The surface covered by this nanobody lay along the helices of its target, Protein Tlp homolog, where a patch of hydrophobic side chains sat among acidic, basic and polar ones.

Target sequence: MKNKPDDRRDNVDKIQYNITKTIQNCELADEMIAKTDDEKTKKTLIEKNERRREALDGMREEIKDEARDKKNGYM

Starting nanobody: QVQLVESGGGMVQPGGSLRLSCAASGFTFGSYDMSWVRRAPGKGPEWVSSILSGGSITLYADSVKGRFTISRDNAKNTLYLQMNSLKPEDTALYYCAKSKRGFSLLAADWGQGTQVTVSS

Modelled complex:
């Protein structure tokens, strides 16, 4: 499989995939948090899930920038 | 006051189709990412699909990709979910969600839901 430099279609597709997987991982972590009795483990899962949500915020901004650049590609 | 009203649910046989609508009011609809979330009997919320405010970027959970299509009409303040090839495991109360923070559902505004039942 070959990666081509500067292929914006591949970048948007990769960001979409990462966002989708991160959302699903947040849901899985929420299920584990609900089942976890150990407070130390629960706190660790909650904190990791917060970092995933922060990553989602960043990826949202990144995919907006990539989509805008793609829309403005004629410039 | 944010209001989200889902409609279009019903009973269908496996393999059938339904189109859900969400009428939005009380906010600038076109400025927000929107999501569909579902809650199956006895389960917690499950993210289904999202569409960014610009309308060109759509996202789908693996369980629905290829079968469901999210869309929005910003002129009508309406969010849609076209559901094809429905399966019994799609049975759930479907909610329209306005995300406060990116795609996060933690602080989203939710509607009352519309019931989708897929059963023979």
């Amino acid at each position: 499989m070959k990666n081509k430099p500067d292929d914006r279609r591949d970048n948007v597709d990769k960001i979409q995939y990462n966002i989708t997987k991160t959302i699903q991982n947040c849901e899985l972590a929420d299920e584990m948090i609900a089942k976890t009795d150990d407070e130390k483990t629960k706190k660790t899962l909650i904190e990791k899930n917060e970092r995933r949500r922060e990553a989602l915020d960043g990826m949202r901004e990144e995919i907006k920038d990539e989509a805008r650049d793609k829309k403005n590609g004629y410039m | 006051q944010v209001q989200l009203v889902e409609s279009g649910g019903g009973m269908v046989q496996p393999g059938g189709s339904l189109r859900l609508s969400c009428a939005a009011s009380g906010f600038t609809f076109g400025s927000y990412d929107m999501s569909w979330v579902r809650r199956a009997p006895g389960k917690g919320p499950e993210w289904v699909s999202s569409i960014l405010s610009g309308g060109s970027i759509t996202l789908y959970a693996d369980s629905v990709k290829g079968r469901f299509t999210i869309s929005r009409d910003n002129a009508k303040n309406t969010l849609y979910l076209q559901m094809n090839s429905l399966k019994p495991e799609d049975t759930a109360l479907y909610y329209c969600a306005k995300s406060k923070r990116g795609f996060s559902l933690l602080a989203a505004d939710w509607g009352q839901g519309t019931q989708v039942t897929v059963s023979s």

Numbering ran sequentially along each chain, without an antibody scheme. At the start, the binder's framework residue W47 lay against target T20, I23 and Q24, and D33 in CDR1 formed a salt bridge with target R60. CDR2 covered target Q16, I19, I63 and A67, while F103 in CDR3 rested on target I19, I23 and R60.

All structures and binding outcomes here were computed, so experiments might tell a different story.

## Trial 1: R101→N

In CDR3, R101 formed salt bridges with target E50 and D57. With asparagine in its place, recognition was predicted to continue about unaltered, and the starting design remained the current lead. N101 hydrogen-bonded to target D57, and binder F103 gained contact with target L56. The salt bridges apparently offered little net benefit.

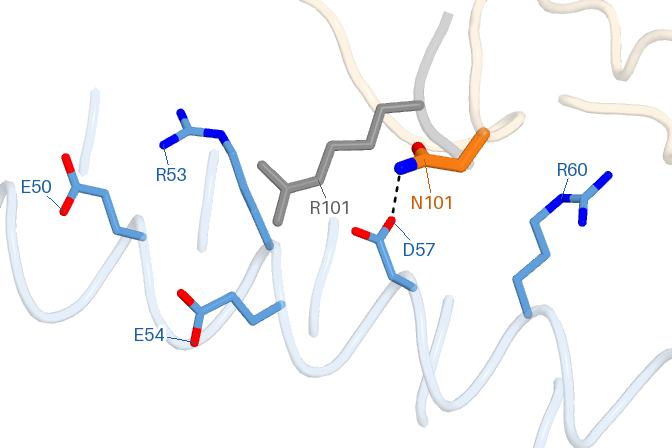
R101→N near target E50, D57 and R60, with the old side chain gray, the new one orange and target residues blue. Only one of the repeated predictions is pictured each time, with dashes for its possible hydrogen bonds; the text goes by what most predictions agree on, which may be fewer bonds.

## Trial 2: R101→K

Lysine replaced the same salt-bridging arginine, keeping its charge. Predicted binding was on par with the current lead, which stayed. K101 only grazed target D57, and binder F103 again reached target L56, further suggesting that positive charge here mattered little.

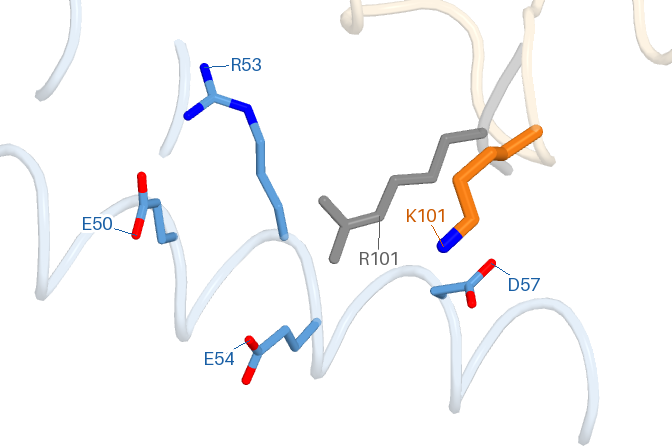
R101→K near target E50, R53, E54 and D57.

## Trial 3: R101→L

This substitution traded the arginine bridging target E50 and D57 for hydrophobic leucine. The modelled interface bound far better, and the variant became the current lead.

The pose shifted, with L101 settling against target I23 and R60. Binder K100 gained a salt bridge with target D57, and framework D62 hydrogen-bonded to target Q24, although binder F103 left target R60. Burying leucine against isoleucine and the carbon stem of arginine probably helped, as did the new polar contacts.

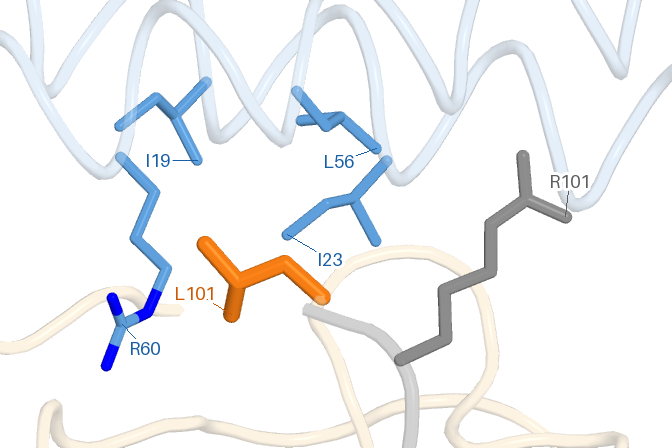
R101→L near target I19, I23, L56 and R60, with the old binder laid onto the new pose.

## Trial 4: S53→D and G54→D

In CDR2, S53 hydrogen-bonded to target R60 and K64, while G54 had no steady contact. The pair came out as a predicted gain for binding and joined L101 in the current lead.

Binder D53 formed salt bridges with both basic residues, whereas D54 only brushed target K64. Binder F103 lost contact with target R53. Charge complementarity was the likely benefit, though neither substitution was tested alone.

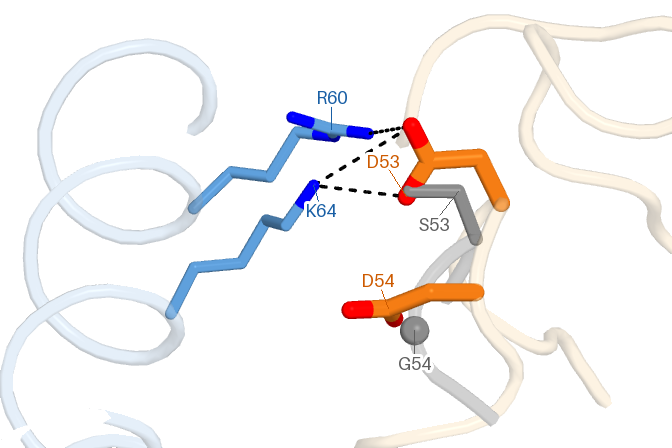
S53→D and G54→D beside target R60 and K64.

## Trial 5: D53→S and L101→F

Binder D53 bridged target R60 and K64, and L101 now touched target I23, L56 and R60. Modelled in complex, the variant seemed a far weaker binder and was dropped. S53 scarcely reached target R60, and F101 exchanged target L56 for I19. Binder G102 also lost its backbone hydrogen bond to target R53. Lost charge, added bulk or both could have been responsible.

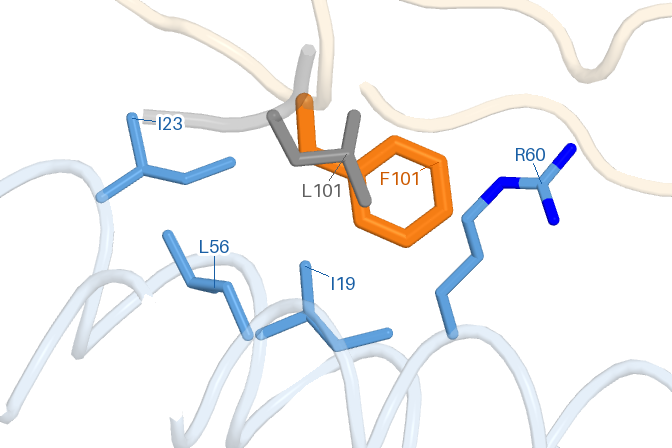
L101→F among target I19, I23, L56 and R60.

## Trial 6: D33→W

Binder D33 lay against target R60 and paired with its charge. Per the model, tryptophan probably impaired recognition severely, so the aspartate stayed. No reliable pose emerged, but a bulky neutral ring was plausibly a poor replacement for that ion pair.

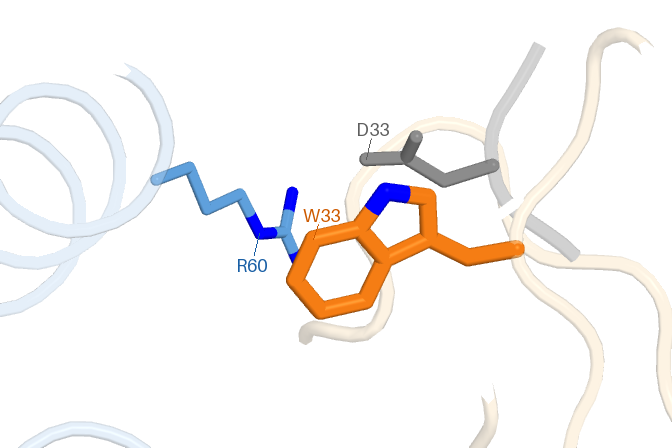
D33→W beside target R60.

## Trial 7: G102→Q

In CDR3, G102 hydrogen-bonded through its backbone to target R53. With glutamine there, recognition was predicted to deteriorate sharply, and the current lead held. Q102 touched target I23, C26 and L56, but binder L101 lost I23 and L56. The new side chain seemed to displace its neighbor.

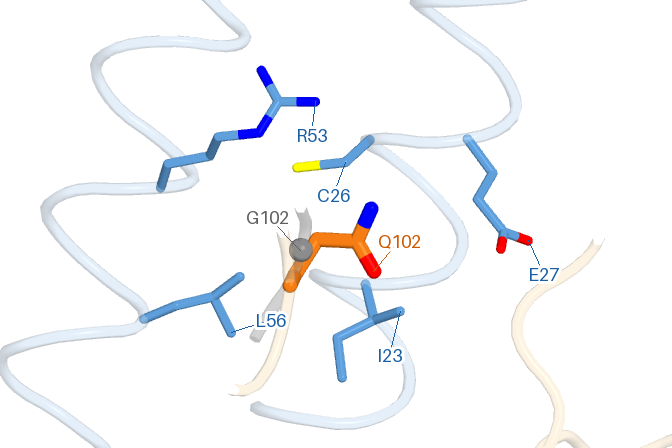
G102→Q near target I23, C26, R53 and L56.

## Trial 8: G102→M

Methionine next replaced the glycine bonded to target R53. This variant was expected to bind far more weakly than the current lead and was discarded. M102 met target I23 and L56, while binder L101 lost I23 and K100 lost its salt bridge. A hydrophobic side chain apparently crowded the loop too.

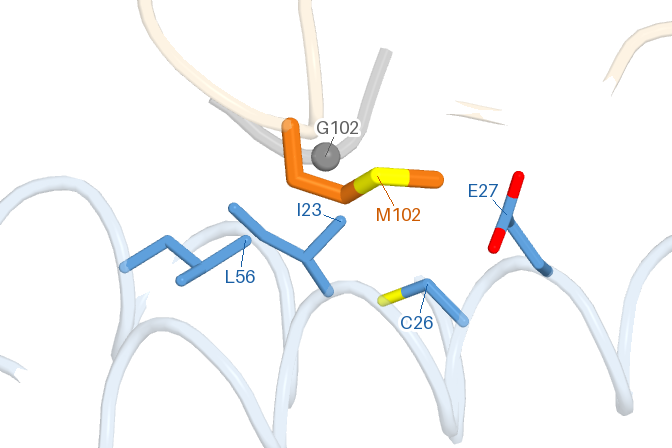
G102→M near target I23, C26, E27 and L56.

## Trial 9: L52→V and D53→E

Binder L52 rested on target R60 and K64, the residues that D53 bridged. The computed interface bound far worse, and neither substitution was kept. E53 preserved both salt bridges, but V52 lost target K64 and binder L101 lost target I23. Side-chain length may therefore have mattered alongside charge.

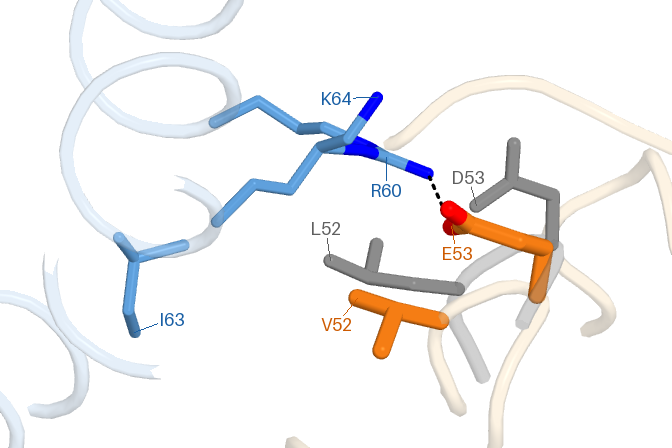
L52→V and D53→E beside target R60, I63 and K64.

## Trial 10: D54→E and L101→I

Binder D54 grazed target K64, while L101 contacted target I23, L56 and R60. Together, the substitutions were a large predicted loss and were set aside. E54 had no steady contact, and I101 retained only target R60. Isoleucine's branching near the backbone may have fitted poorly, although its effect was not isolated.

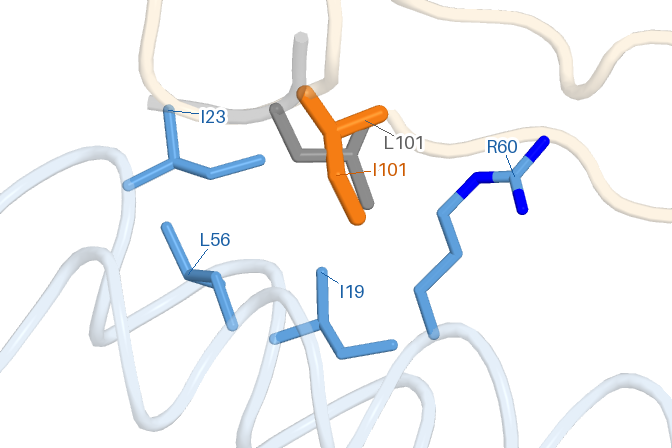
L101→I among target I19, I23, L56 and R60.

## Trial 11: L105→K

In CDR3, L105 leaned on target E27. The modelled variant seemed no different as a binder, leaving the current lead in place. K105 still touched that glutamate but formed no salt bridge. Binder W47 and F103 gained contacts while L106 lost target D30, changes that perhaps balanced out.

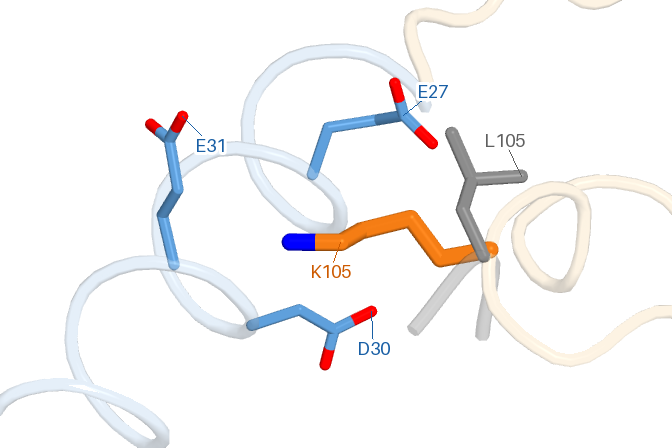
L105→K near target E27, D30 and E31.

## Trial 12: D33→N and K100→N

Binder D33 and K100 formed salt bridges with target R60 and D57, respectively. Per the model, neutralizing both probably damaged recognition badly, and the pair was rejected. The complex had no dependable pose. At least one charge likely mattered, but this trial could not say which.

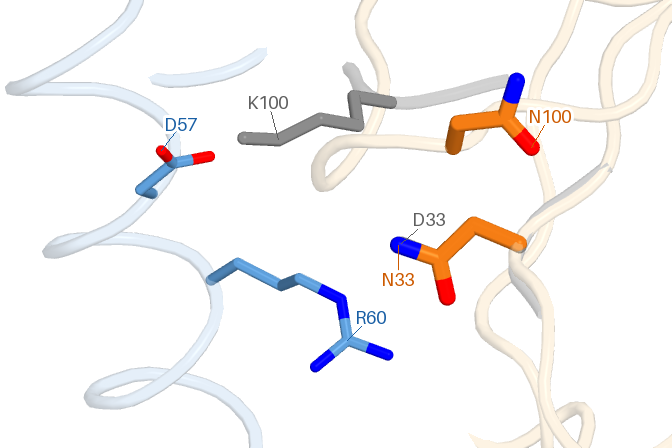
D33→N and K100→N near target D57 and R60, with the variant laid onto the earlier pose.

## Trial 13: G102→E

Glutamate replaced the glycine whose backbone bonded to target R53. Recognition was predicted to fall steeply, so glycine stayed. No trustworthy pose was available to explain why, but similar losses with polar, hydrophobic and acidic side chains suggested a need for glycine's small size or backbone freedom.

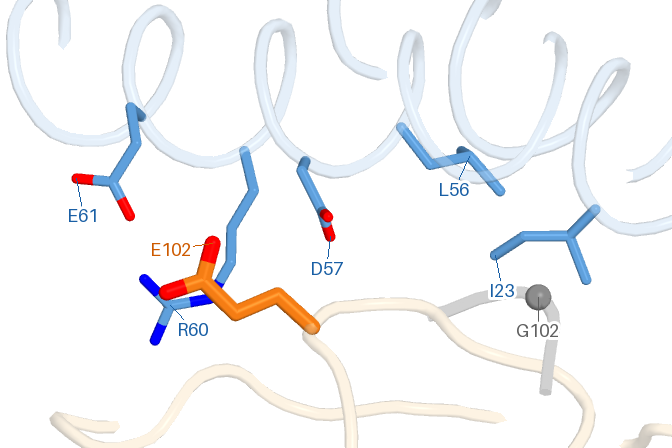
G102→E near target I23, L56, D57 and R60, with the variant laid onto the earlier pose.

## Trial 14: D53→K and S56→N

Binder D53 paired with target R60 and K64, while S56 just brushed K64. Expected binding was far weaker than for the current lead, which stood. K53 hardly touched target R60, N56 had no steady partner, and binder L52 lost target K64. Repulsion between lysine and the basic patch was a plausible contributor.

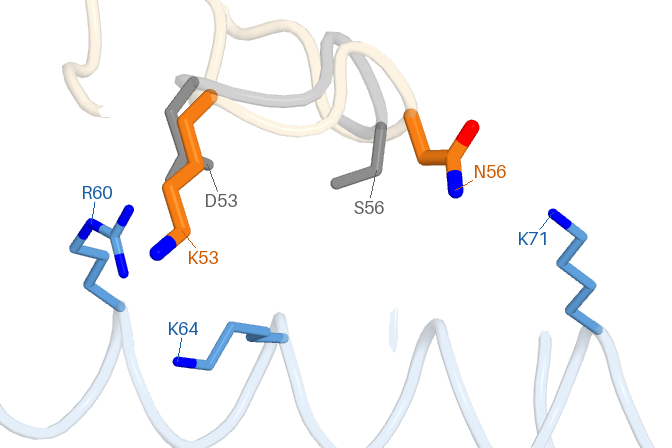
D53→K and S56→N near target R60, K64 and K71.

## Trial 15: L52→Y and L106→K

Binder L52 lay against target R60 and K64, and L106 against target D30. The modelled interface bound much worse, so both leucines stayed. Y52 added contact with target I63 and a hydrogen bond to the R60 backbone. However, K106 found no steady partner, and binder L101 lost target L56 and R60. Losses in CDR3 may have outweighed the additions in CDR2.

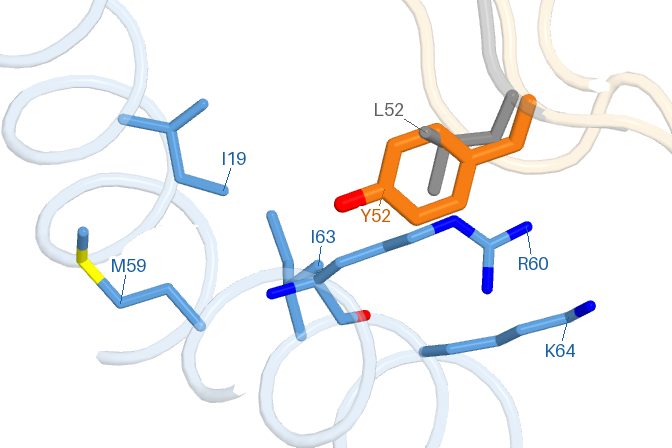
L52→Y near target R60, I63 and K64.

## Trial 16: G55→D and L101→F

Binder G55 had no steady contact, whereas L101 touched target I23, L56 and R60. The pair amounted to a heavy predicted loss and was dropped. D55 found no partner, F101 kept only target R60, and binder D62 and G102 lost backbone hydrogen bonds. The ring may have unsettled the interface, though the extra charge could also have contributed.

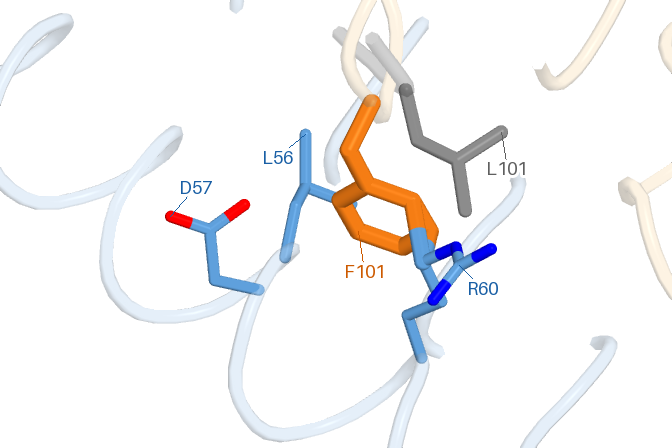
L101→F near target L56, D57 and R60, with the old binder laid onto the new pose.

## Trial 17: D53→P and I57→V

Binder D53 bridged target R60 and K64, and I57 touched target I63. In the modelled complex, the variant looked a much weaker binder and went no further. V57 kept its contact, but P53 only skimmed target R60. The missing salt bridges and proline's rigid backbone were plausible causes.

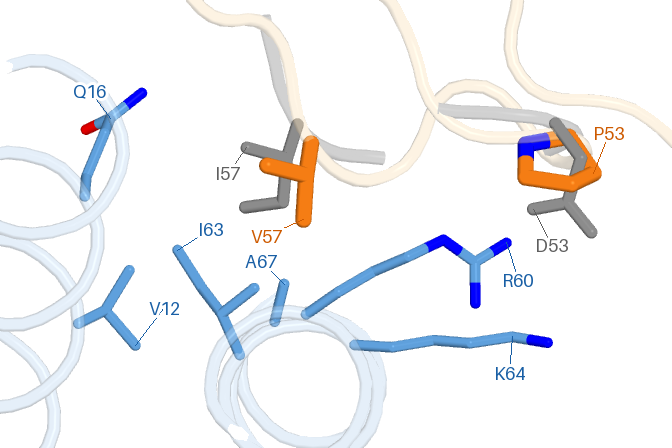
D53→P and I57→V near target R60, I63, K64 and A67.

## Trial 18: K100→R and L101→F

Binder K100 paired with target D57, while L101 sat on target I23, L56 and R60. The model indicated that these substitutions probably impaired recognition, and the current lead held.

R100 kept the salt bridge but approached the like-charged target R60, and F101 added target I19. As in the other F101 variants, binder W47 lost target Q24 and G102 lost its hydrogen bond. Extra packing apparently could not offset the repulsion and lost contacts.

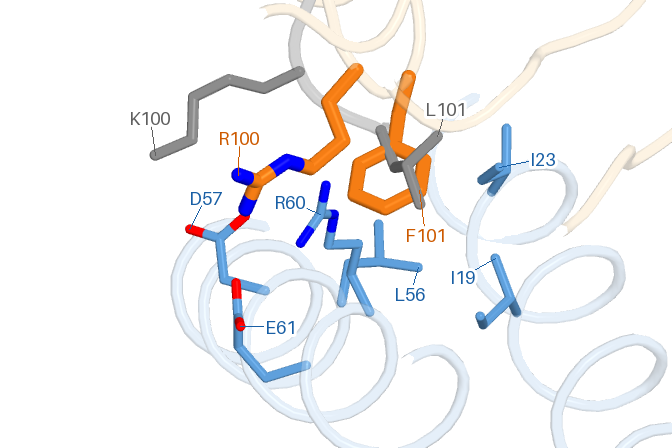
K100→R and L101→F near target I19, I23, L56, D57 and R60.

## Trial 19: S104→K and L105→H

Binder S104 lightly touched target D30 and R53, and L105 rested on target E27. With both replaced, recognition was predicted to remain about the same, so the current lead stayed. K104 was similarly peripheral and H105 had no steady contact, suggesting a tolerant edge. Binder L101 and L106 also lost contacts, so the structure did not fully explain the result.

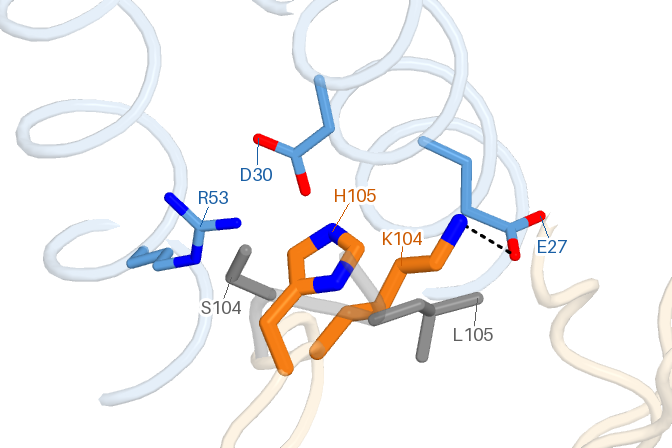
S104→K and L105→H near target E27, D30 and R53.

## What the predictions favored

The best design came from trial 4. It carried S53→D, G54→D and R101→L, and was predicted to bind far better than the start, with a confidently modelled interface.

Final nanobody: QVQLVESGGGMVQPGGSLRLSCAASGFTFGSYDMSWVRRAPGKGPEWVSSILDDGSITLYADSVKGRFTISRDNAKNTLYLQMNSLKPEDTALYYCAKSKLGFSLLAADWGQGTQVTVSS

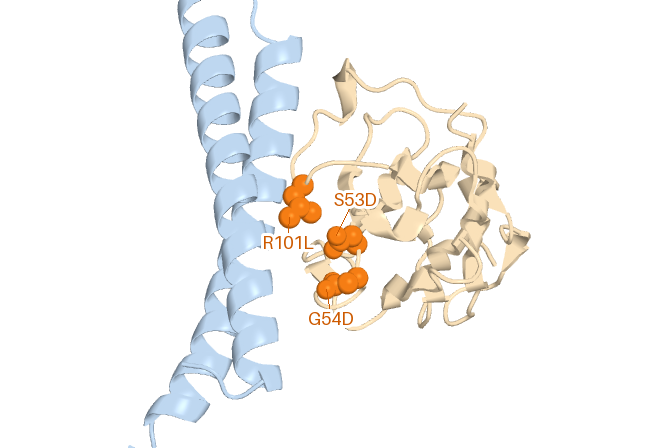
The final complex, with the target pale blue, the binder pale orange and the side chains from S53→D, G54→D and R101→L as orange spheres.

The predictions favored leucine at binder position 101 against target I23, L56 and R60, with glycine beside it at 102. Around that core they favored matched charges: binder D33 facing target R60, D53 facing target R60 and K64, and K100 facing target D57. Binder L52 added compact packing on the basic patch, while W47, T58, L59 and D62 covered the target stretch from Q16 to E27, although those four were never varied. Binder positions 104 and 105 tolerated the changes tried.

The clearest things to avoid were a side chain at binder position 102 and tryptophan at 33. Paired substitutions also argued, less directly, against phenylalanine or isoleucine at 101, resizing L52, and replacing D53, even with glutamate. On this surface, the predictions rewarded side chains that fitted without costing their neighbors their contacts.